The target was the bacterial translation initiation factor IF-1: MPLKVQGKVIEALADSTFRVLLEENNSEILAYVAGRLRMNKIKILPGDTVVVEINSLSDKRGRIVYRGRMK

The starting binder was a nanobody: QVQLQESGGGLVQAGGSLRLSCAASRSSISGYTMNWYRQPPGMQRELVATIAFSGVTRYADSVKGRFTISRDRARNTVYLQMNSLKPEDTGVYYCNAKYLDVRTLETLDYWGQGTQVTVSS

Predicted structure:
Amino acid sequence: MPLKVQGKVIEALADSTFRVLLEENNSEILAYVAGRLRMNKIKILPGDTVVVEINSLSDKRGRIVYRGRMK
Amino acid sequence: QVQLQESGGGLVQAGGSLRLSCAASRSSISGYTMNWYRQPPGMQRELVATIAFSGVTRYADSVKGRFTISRDRARNTVYLQMNSLKPEDTGVYYCNAKYLDVRTLETLDYWGQGTQVTVSS
Repeated sequence: MPLKVQGKVIEALADSTFRVLLEENNSEILAYVAGRLRMNKIKILPGDTVVVEINSLSDKRGRIVYRGRMK
Repeated sequence: QVQLQESGGGLVQAGGSLRLSCAASRSSISGYTMNWYRQPPGMQRELVATIAFSGVTRYADSVKGRFTISRDRARNTVYLQMNSLKPEDTGVYYCNAKYLDVRTLETLDYWGQGTQVTVSS
């Protein structure tokens, strides 16, 4: 099961990708926006809090699955 | 590679203010996410504040509203303005530069030597 972790978007990059700072360990990852968010036209901006799906805390890539704080 | 040197620490009474500086050399800090960490006595090092290349900031809950991180790109320096200091803010404060290369996924992680902050009651 992938992990869901909270992070803060610190930079918008090309192709709906973002540099995200993970709150758990303050590491940076490259994260892309999940298709469901794109289909619903959810905008992700620098400063936003997001939930990122990763396989482990050592990953350098992840998937943004929600804009907001974890519940 | 960048070298980081902190300054501005010292002894201050509770309720007082200090401004920490982190001077960078050998390379520009442009493009880096810059952080302040602190290590209180007998505790693990903890994140205090972050300023990304974009200007996005993040603060630990314990310092929100009291501390402000800023960057002077022309002086290649990062600051931490610490107001309304409390004894629990006592610790060694470290400047840190982080970078994720999005092409190679390599991470770079540079640390200063630390500056002591002591807040007396």

The site lay mostly on the target's strands, where hydrophobic Ile10, Leu13, Leu21, Leu22, Ile29 and Leu30 mixed with polar Lys8, Arg19, Asn26, Ser27, Glu28 and Arg61. Loops added Glu23 and Lys60. Every structure and outcome here was computed, not measured in an assay.

Each variant was compared with the baseline, the best design up to that point. Substitutions were all in the nanobody, numbered sequentially along its chain. At the start, it had no reliable pose on the target.

The first variant was L100Y, in CDR3, where the original leucine had no contacts that could be trusted. It was predicted to bind more weakly and was dropped. The tyrosine version also lacked a dependable pose, leaving no structural explanation.

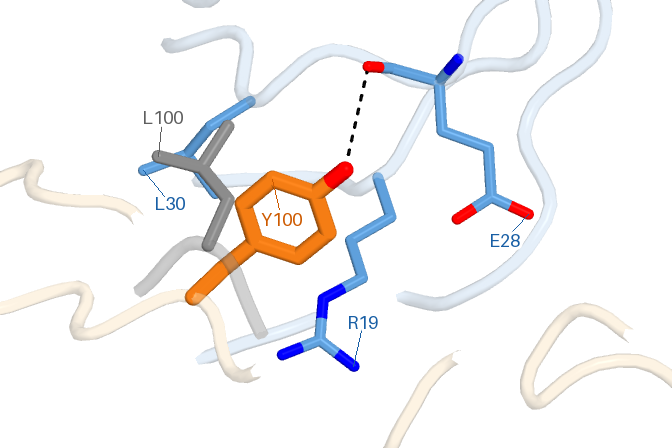
L100Y near target Arg19, Glu28 and Leu30, with the earlier binder laid onto the new pose; in close-ups the old side chain is gray, the new one orange and target residues blue. In every panel, a dashed line is a polar contact in that particular model; the discussion ignores those that don't recur across predictions.

T33E + L105D put acids into CDR1 and CDR3, replacing residues whose partners were unknown. The pair was expected to hurt and was not kept. The pose stayed uncertain, so neither charge could be singled out.

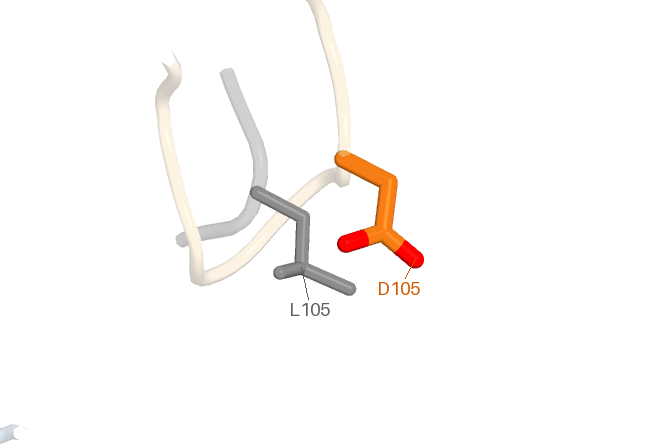
L105D, with the earlier binder laid onto the new pose and no target residue close enough to draw.

T33H + N35Y swapped two small polar CDR1 residues, neither reliably placed, for rings. This was expected to reduce affinity, and the starting design remained the baseline. Again there was no settled interface to interpret.

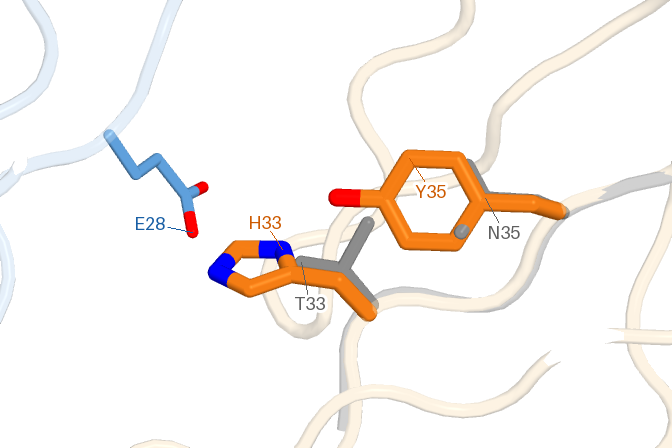
T33H + N35Y near target Glu28, with the earlier binder laid onto the new pose.

Y99A trimmed a CDR3 tyrosine, also without known partners, to a methyl group. The variant was predicted to bind more weakly and was set aside. Removing the ring did nothing to settle the pose.

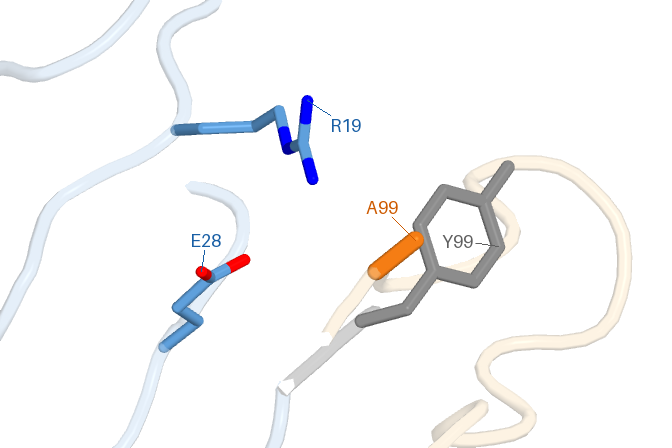
Y99A with target Arg19 and Glu28.

Y99R + L108Y changed that same tyrosine and a leucine farther along CDR3, whose contacts were equally uncertain. The pair was expected to enhance affinity and became the baseline. A credible pose now emerged, although the binder's Arg99 only grazed target Glu28 and its Tyr108 made no lasting contact. The substitutions may have influenced how the loop presented its other residues, but their own contacts did not explain the gain.

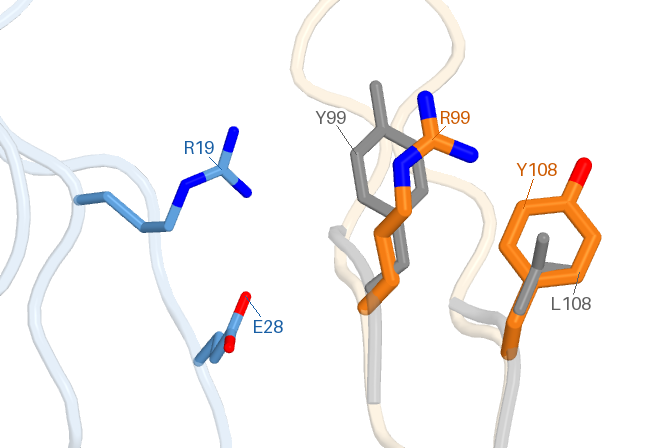
Y99R + L108Y with target Arg19 and Glu28.

L100P replaced a leucine that, in this pose, packed against target Glu28 and Ile29 while its backbone hydrogen-bonded to Arg19 and Glu28. Proline was expected to hurt badly. The pose became unreliable, and the leucine stayed. Proline has no amide hydrogen to donate and restricts the backbone, so it probably suited this hydrogen-bonded stretch poorly.

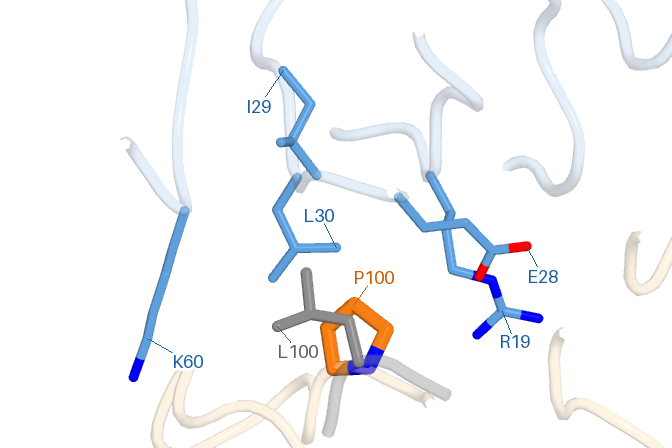
L100P with target Arg19, Glu28, Ile29, Leu30 and Lys60.

V56L + K98R combined changes in CDR2 and CDR3. The valine had rested against target Lys8, Ile10, Pro46 and Gly47, while the lysine only brushed Asn26 and Glu28. The variant was predicted to bind more tightly, and both substitutions were carried forward.

The binder's Leu56 packed against target Lys8, its Arg98 hydrogen-bonded to the backbone of target Asn26, and its Thr107 gained a hydrogen bond to target Lys60. Arginine's longer reach and broad hydrogen-bonding head may have helped, though its share could not be separated from the leucine's.

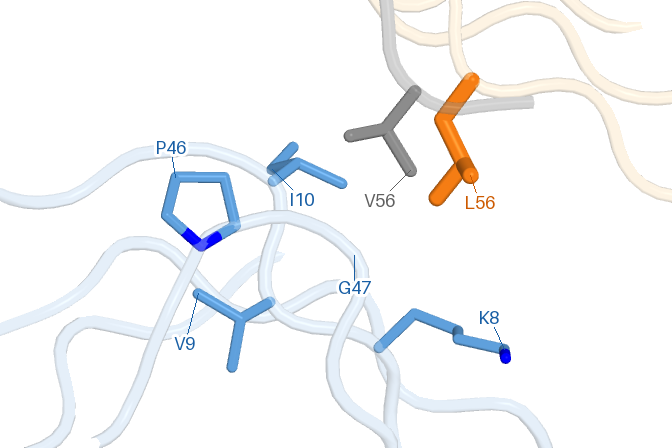
V56L with target Lys8, Val9, Ile10, Pro46 and Gly47.

T33I + L100R reversed the polarity of two positions. The threonine had hydrogen-bonded to target Glu28. The leucine, besides its backbone bonds, had nestled against target Glu28, Ile29, Leu30 and Lys60. The pair was expected to reduce affinity sharply and was discarded.

No trustworthy pose remained. Isoleucine could not replace the threonine's hydroxyl, and arginine would have brought positive charge into a partly hydrophobic spot near target Arg19 and Lys60. Either could have contributed.

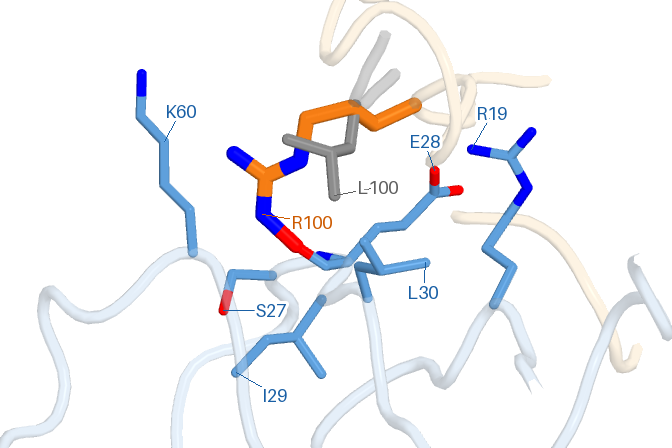
L100R with target Arg19, Ser27, Glu28, Ile29, Leu30 and Lys60.

S54A removed the hydroxyl from a CDR2 serine that lay just within reach of target Ile10. It was expected to help and joined the baseline. The alanine touched Ile10 just as lightly, so the contacts offered no clear reason for the improvement.

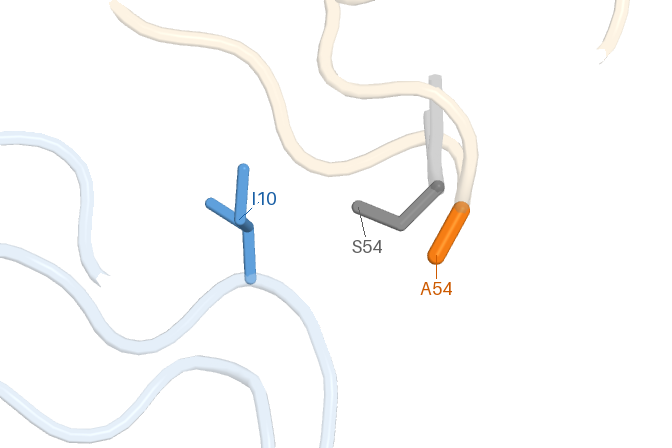
S54A with target Ile10.

L56Y put an aromatic ring in place of the leucine, which in this baseline lay against target Lys8 and Gly47. The variant was predicted to bind more tightly and was adopted. The tyrosine kept the contact with Lys8 and reached target Leu21 instead of Gly47. Its broad ring probably covered both the lysine's aliphatic stem and the nearby leucine, and as a lone substitution it could take the credit.

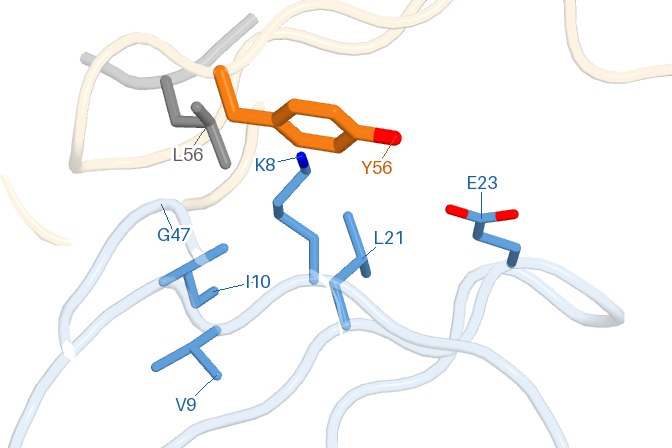
L56Y with target Lys8, Val9, Ile10, Leu21, Glu23 and Gly47.

N35K + T107Y enlarged two hydrogen-bonding residues. The asparagine had bonded to target Asn26, and the threonine to target Lys60. Together they were expected to hurt, and the baseline stood.

The new lysine bonded to the backbone of target Asn26, while the tyrosine bonded to the backbone of target Glu28 and leaned on Lys60. The binder's Arg58 also gained a bond to Asn26. However, its Tyr37 and Arg98 lost theirs to that residue, and its Leu105 came away from Lys60. The larger side chains seemed to win their contacts at their neighbors' expense.

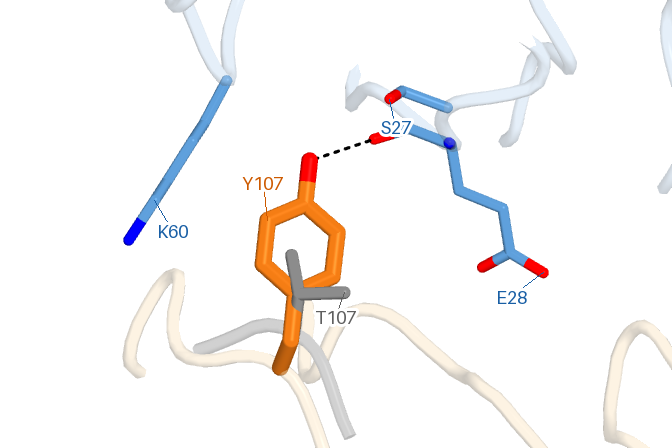
T107Y with target Ser27, Glu28 and Lys60.

F53S + A54S placed serines at adjacent CDR2 positions, reversing the earlier change at 54. Both old residues had only skimmed target Ile10. The pair was expected to enhance affinity and became the baseline.

The binder's Ser53 still made little contact, but its Ser54 now packed against target Ile10. Its Thr33 settled onto target Leu21, while its Tyr37 lost the bond to target Asn26. Shedding an underused phenyl ring may have let the loop sit closer. Alanine had earlier been favored at 54, so the preference there apparently depended on context or was outweighed by the change at 53.

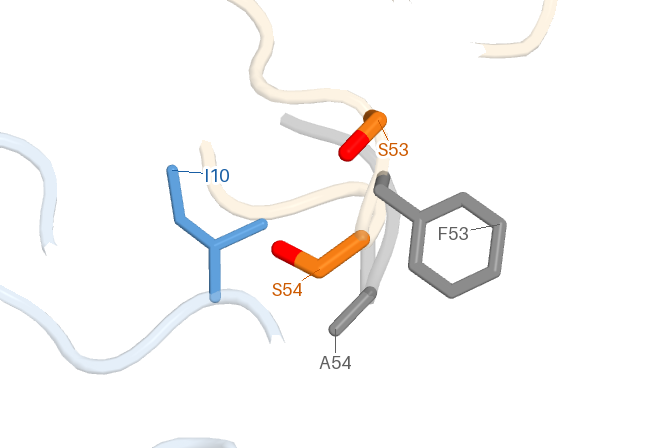
F53S + A54S with target Ile10.

L105E + T107Y altered the far side of CDR3. The leucine had packed against target Leu30, Lys60 and Arg61, with a backbone hydrogen bond to Lys60, to which the threonine also bonded. This variant was predicted to bind much more weakly and was rejected.

The glutamate kept the backbone bond and the packing against Arg61, adding a salt bridge there, but no longer packed against Leu30 or Lys60. The tyrosine lay on target Ser27. Elsewhere, the binder's Val102 lost target Leu30 and its Tyr56 gained target Ile10. The salt bridge apparently could not make up for uncovering Leu30 and losing the threonine's bond.

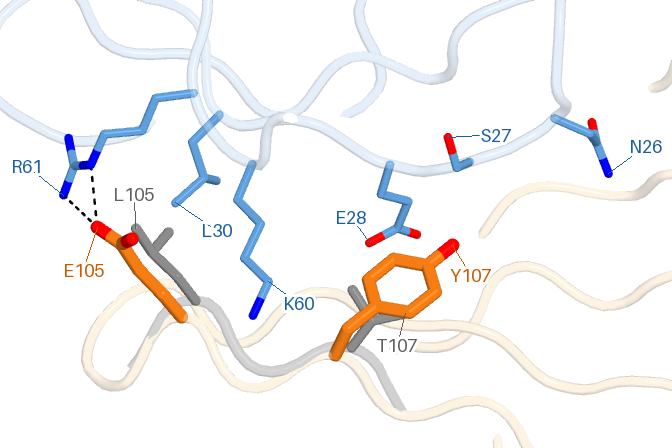
L105E + T107Y with target Asn26, Ser27, Glu28, Leu30, Lys60 and Arg61.

S53N + R58Y changed a serine that scarcely met target Ile10 and an arginine with a fuller role. That arginine lay along target Glu23 and hydrogen-bonded both to its backbone and to Asn26. The pair was expected to reduce affinity greatly and was not retained.

The asparagine grazed target Glu11, and the tyrosine packed against target Leu21. The binder's Ser54 and Tyr56 gained contacts around target Ile10 and Glu11, but its Thr33 left Leu21, and its Asn35 and Thr50 lost their bonds to Asn26. The binder seemed to have shifted away from the polar network around Asn26, plausibly for want of the arginine.

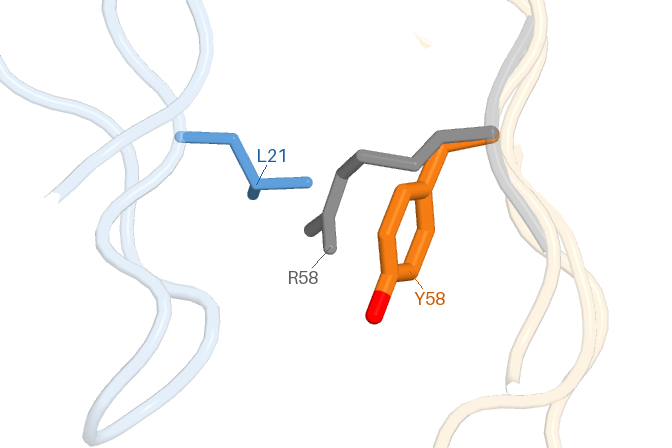
R58Y with target Leu21, the earlier binder laid onto the new pose.

Y56V + L105G shrank two side chains: the tyrosine covering target Lys8 and Leu21, and the leucine spanning Leu30, Lys60 and Arg61. Far weaker binding was predicted, so both original residues stayed. The variant had no dependable pose. Valine at 56 had supported a pose before, which cast suspicion on the glycine, with its lost packing and added flexibility, although the two effects were not separated.

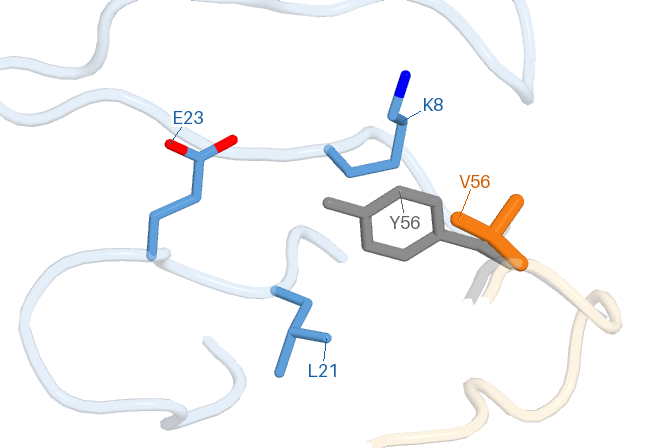
Y56V with target Lys8, Leu21 and Glu23, the variant laid onto the earlier design's pose.

T33K + R98N moved a positive charge from CDR3 to CDR1. The threonine had touched target Leu21 and hydrogen-bonded to Glu28, and the arginine had bonded to the backbone of target Asn26. Predicted affinity was essentially unchanged, and the baseline was kept.

The asparagine found no stable partner, but the lysine packed against Leu21 and Glu28 and took over the bond to the Asn26 backbone. The binder's Thr50 and Tyr56 gained packing on target Asn26 and Ile10 respectively, while its Leu100 lost the backbone bond to Glu28 and the contact with Leu30. Gains and losses appeared to cancel.

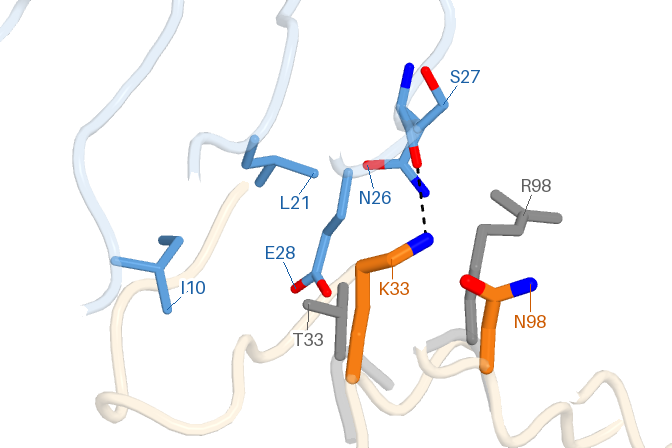
T33K + R98N with target Ile10, Leu21, Asn26, Ser27 and Glu28.

The best design overall carried F53S + V56Y + K98R + Y99R + L108Y. It had a confidently modelled interface and was predicted to bind far more tightly than the starting nanobody.

Its sequence was: QVQLQESGGGLVQAGGSLRLSCAASRSSISGYTMNWYRQPPGMQRELVATIASSGYTRYADSVKGRFTISRDRARNTVYLQMNSLKPEDTGVYYCNARRLDVRTLETYDYWGQGTQVTVSS

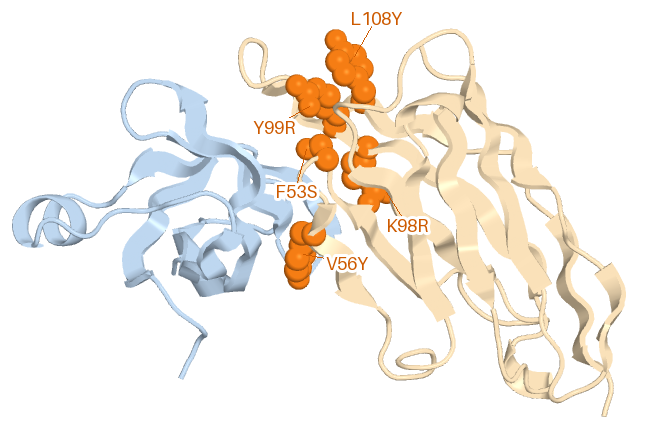
The final complex, with the target pale blue, the binder pale orange and the side chains that differ from the start as orange spheres.

For this target, the predictions favored hydrophobic contact on either side of a polar center. On one side, the binder's CDR3 residues Leu100, Val102 and Leu105 gathered around target Leu30, with the two leucines also making backbone hydrogen bonds. On the other, an aromatic residue at binder position 56 covered target Lys8 and Leu21, while small residues at 52 and 54 fitted against target Ile10.

In the center, target Asn26 drew hydrogen bonds from the binder's Asn35, Thr50, Arg58 and Arg98, with framework Leu47 packed alongside. The binder's Thr33 and Thr107 bonded to target Glu28 and Lys60 respectively. These positions suited hydrogen-bonding side chains, though 33 and 98 could trade roles. Binder Arg99 and Tyr108 were less certain guides, since the former ended up near the like charge of target Arg19 and the latter had no steady contact.

The predictions argued against proline at binder position 100 and, with the caveat that these came in pairs, against arginine at 100, an acid or glycine at 105, and tyrosine at 58 or 107. They favored preserving the packing around target Leu30 and the network around Asn26 over a new salt bridge or hydrogen bond that disturbed either.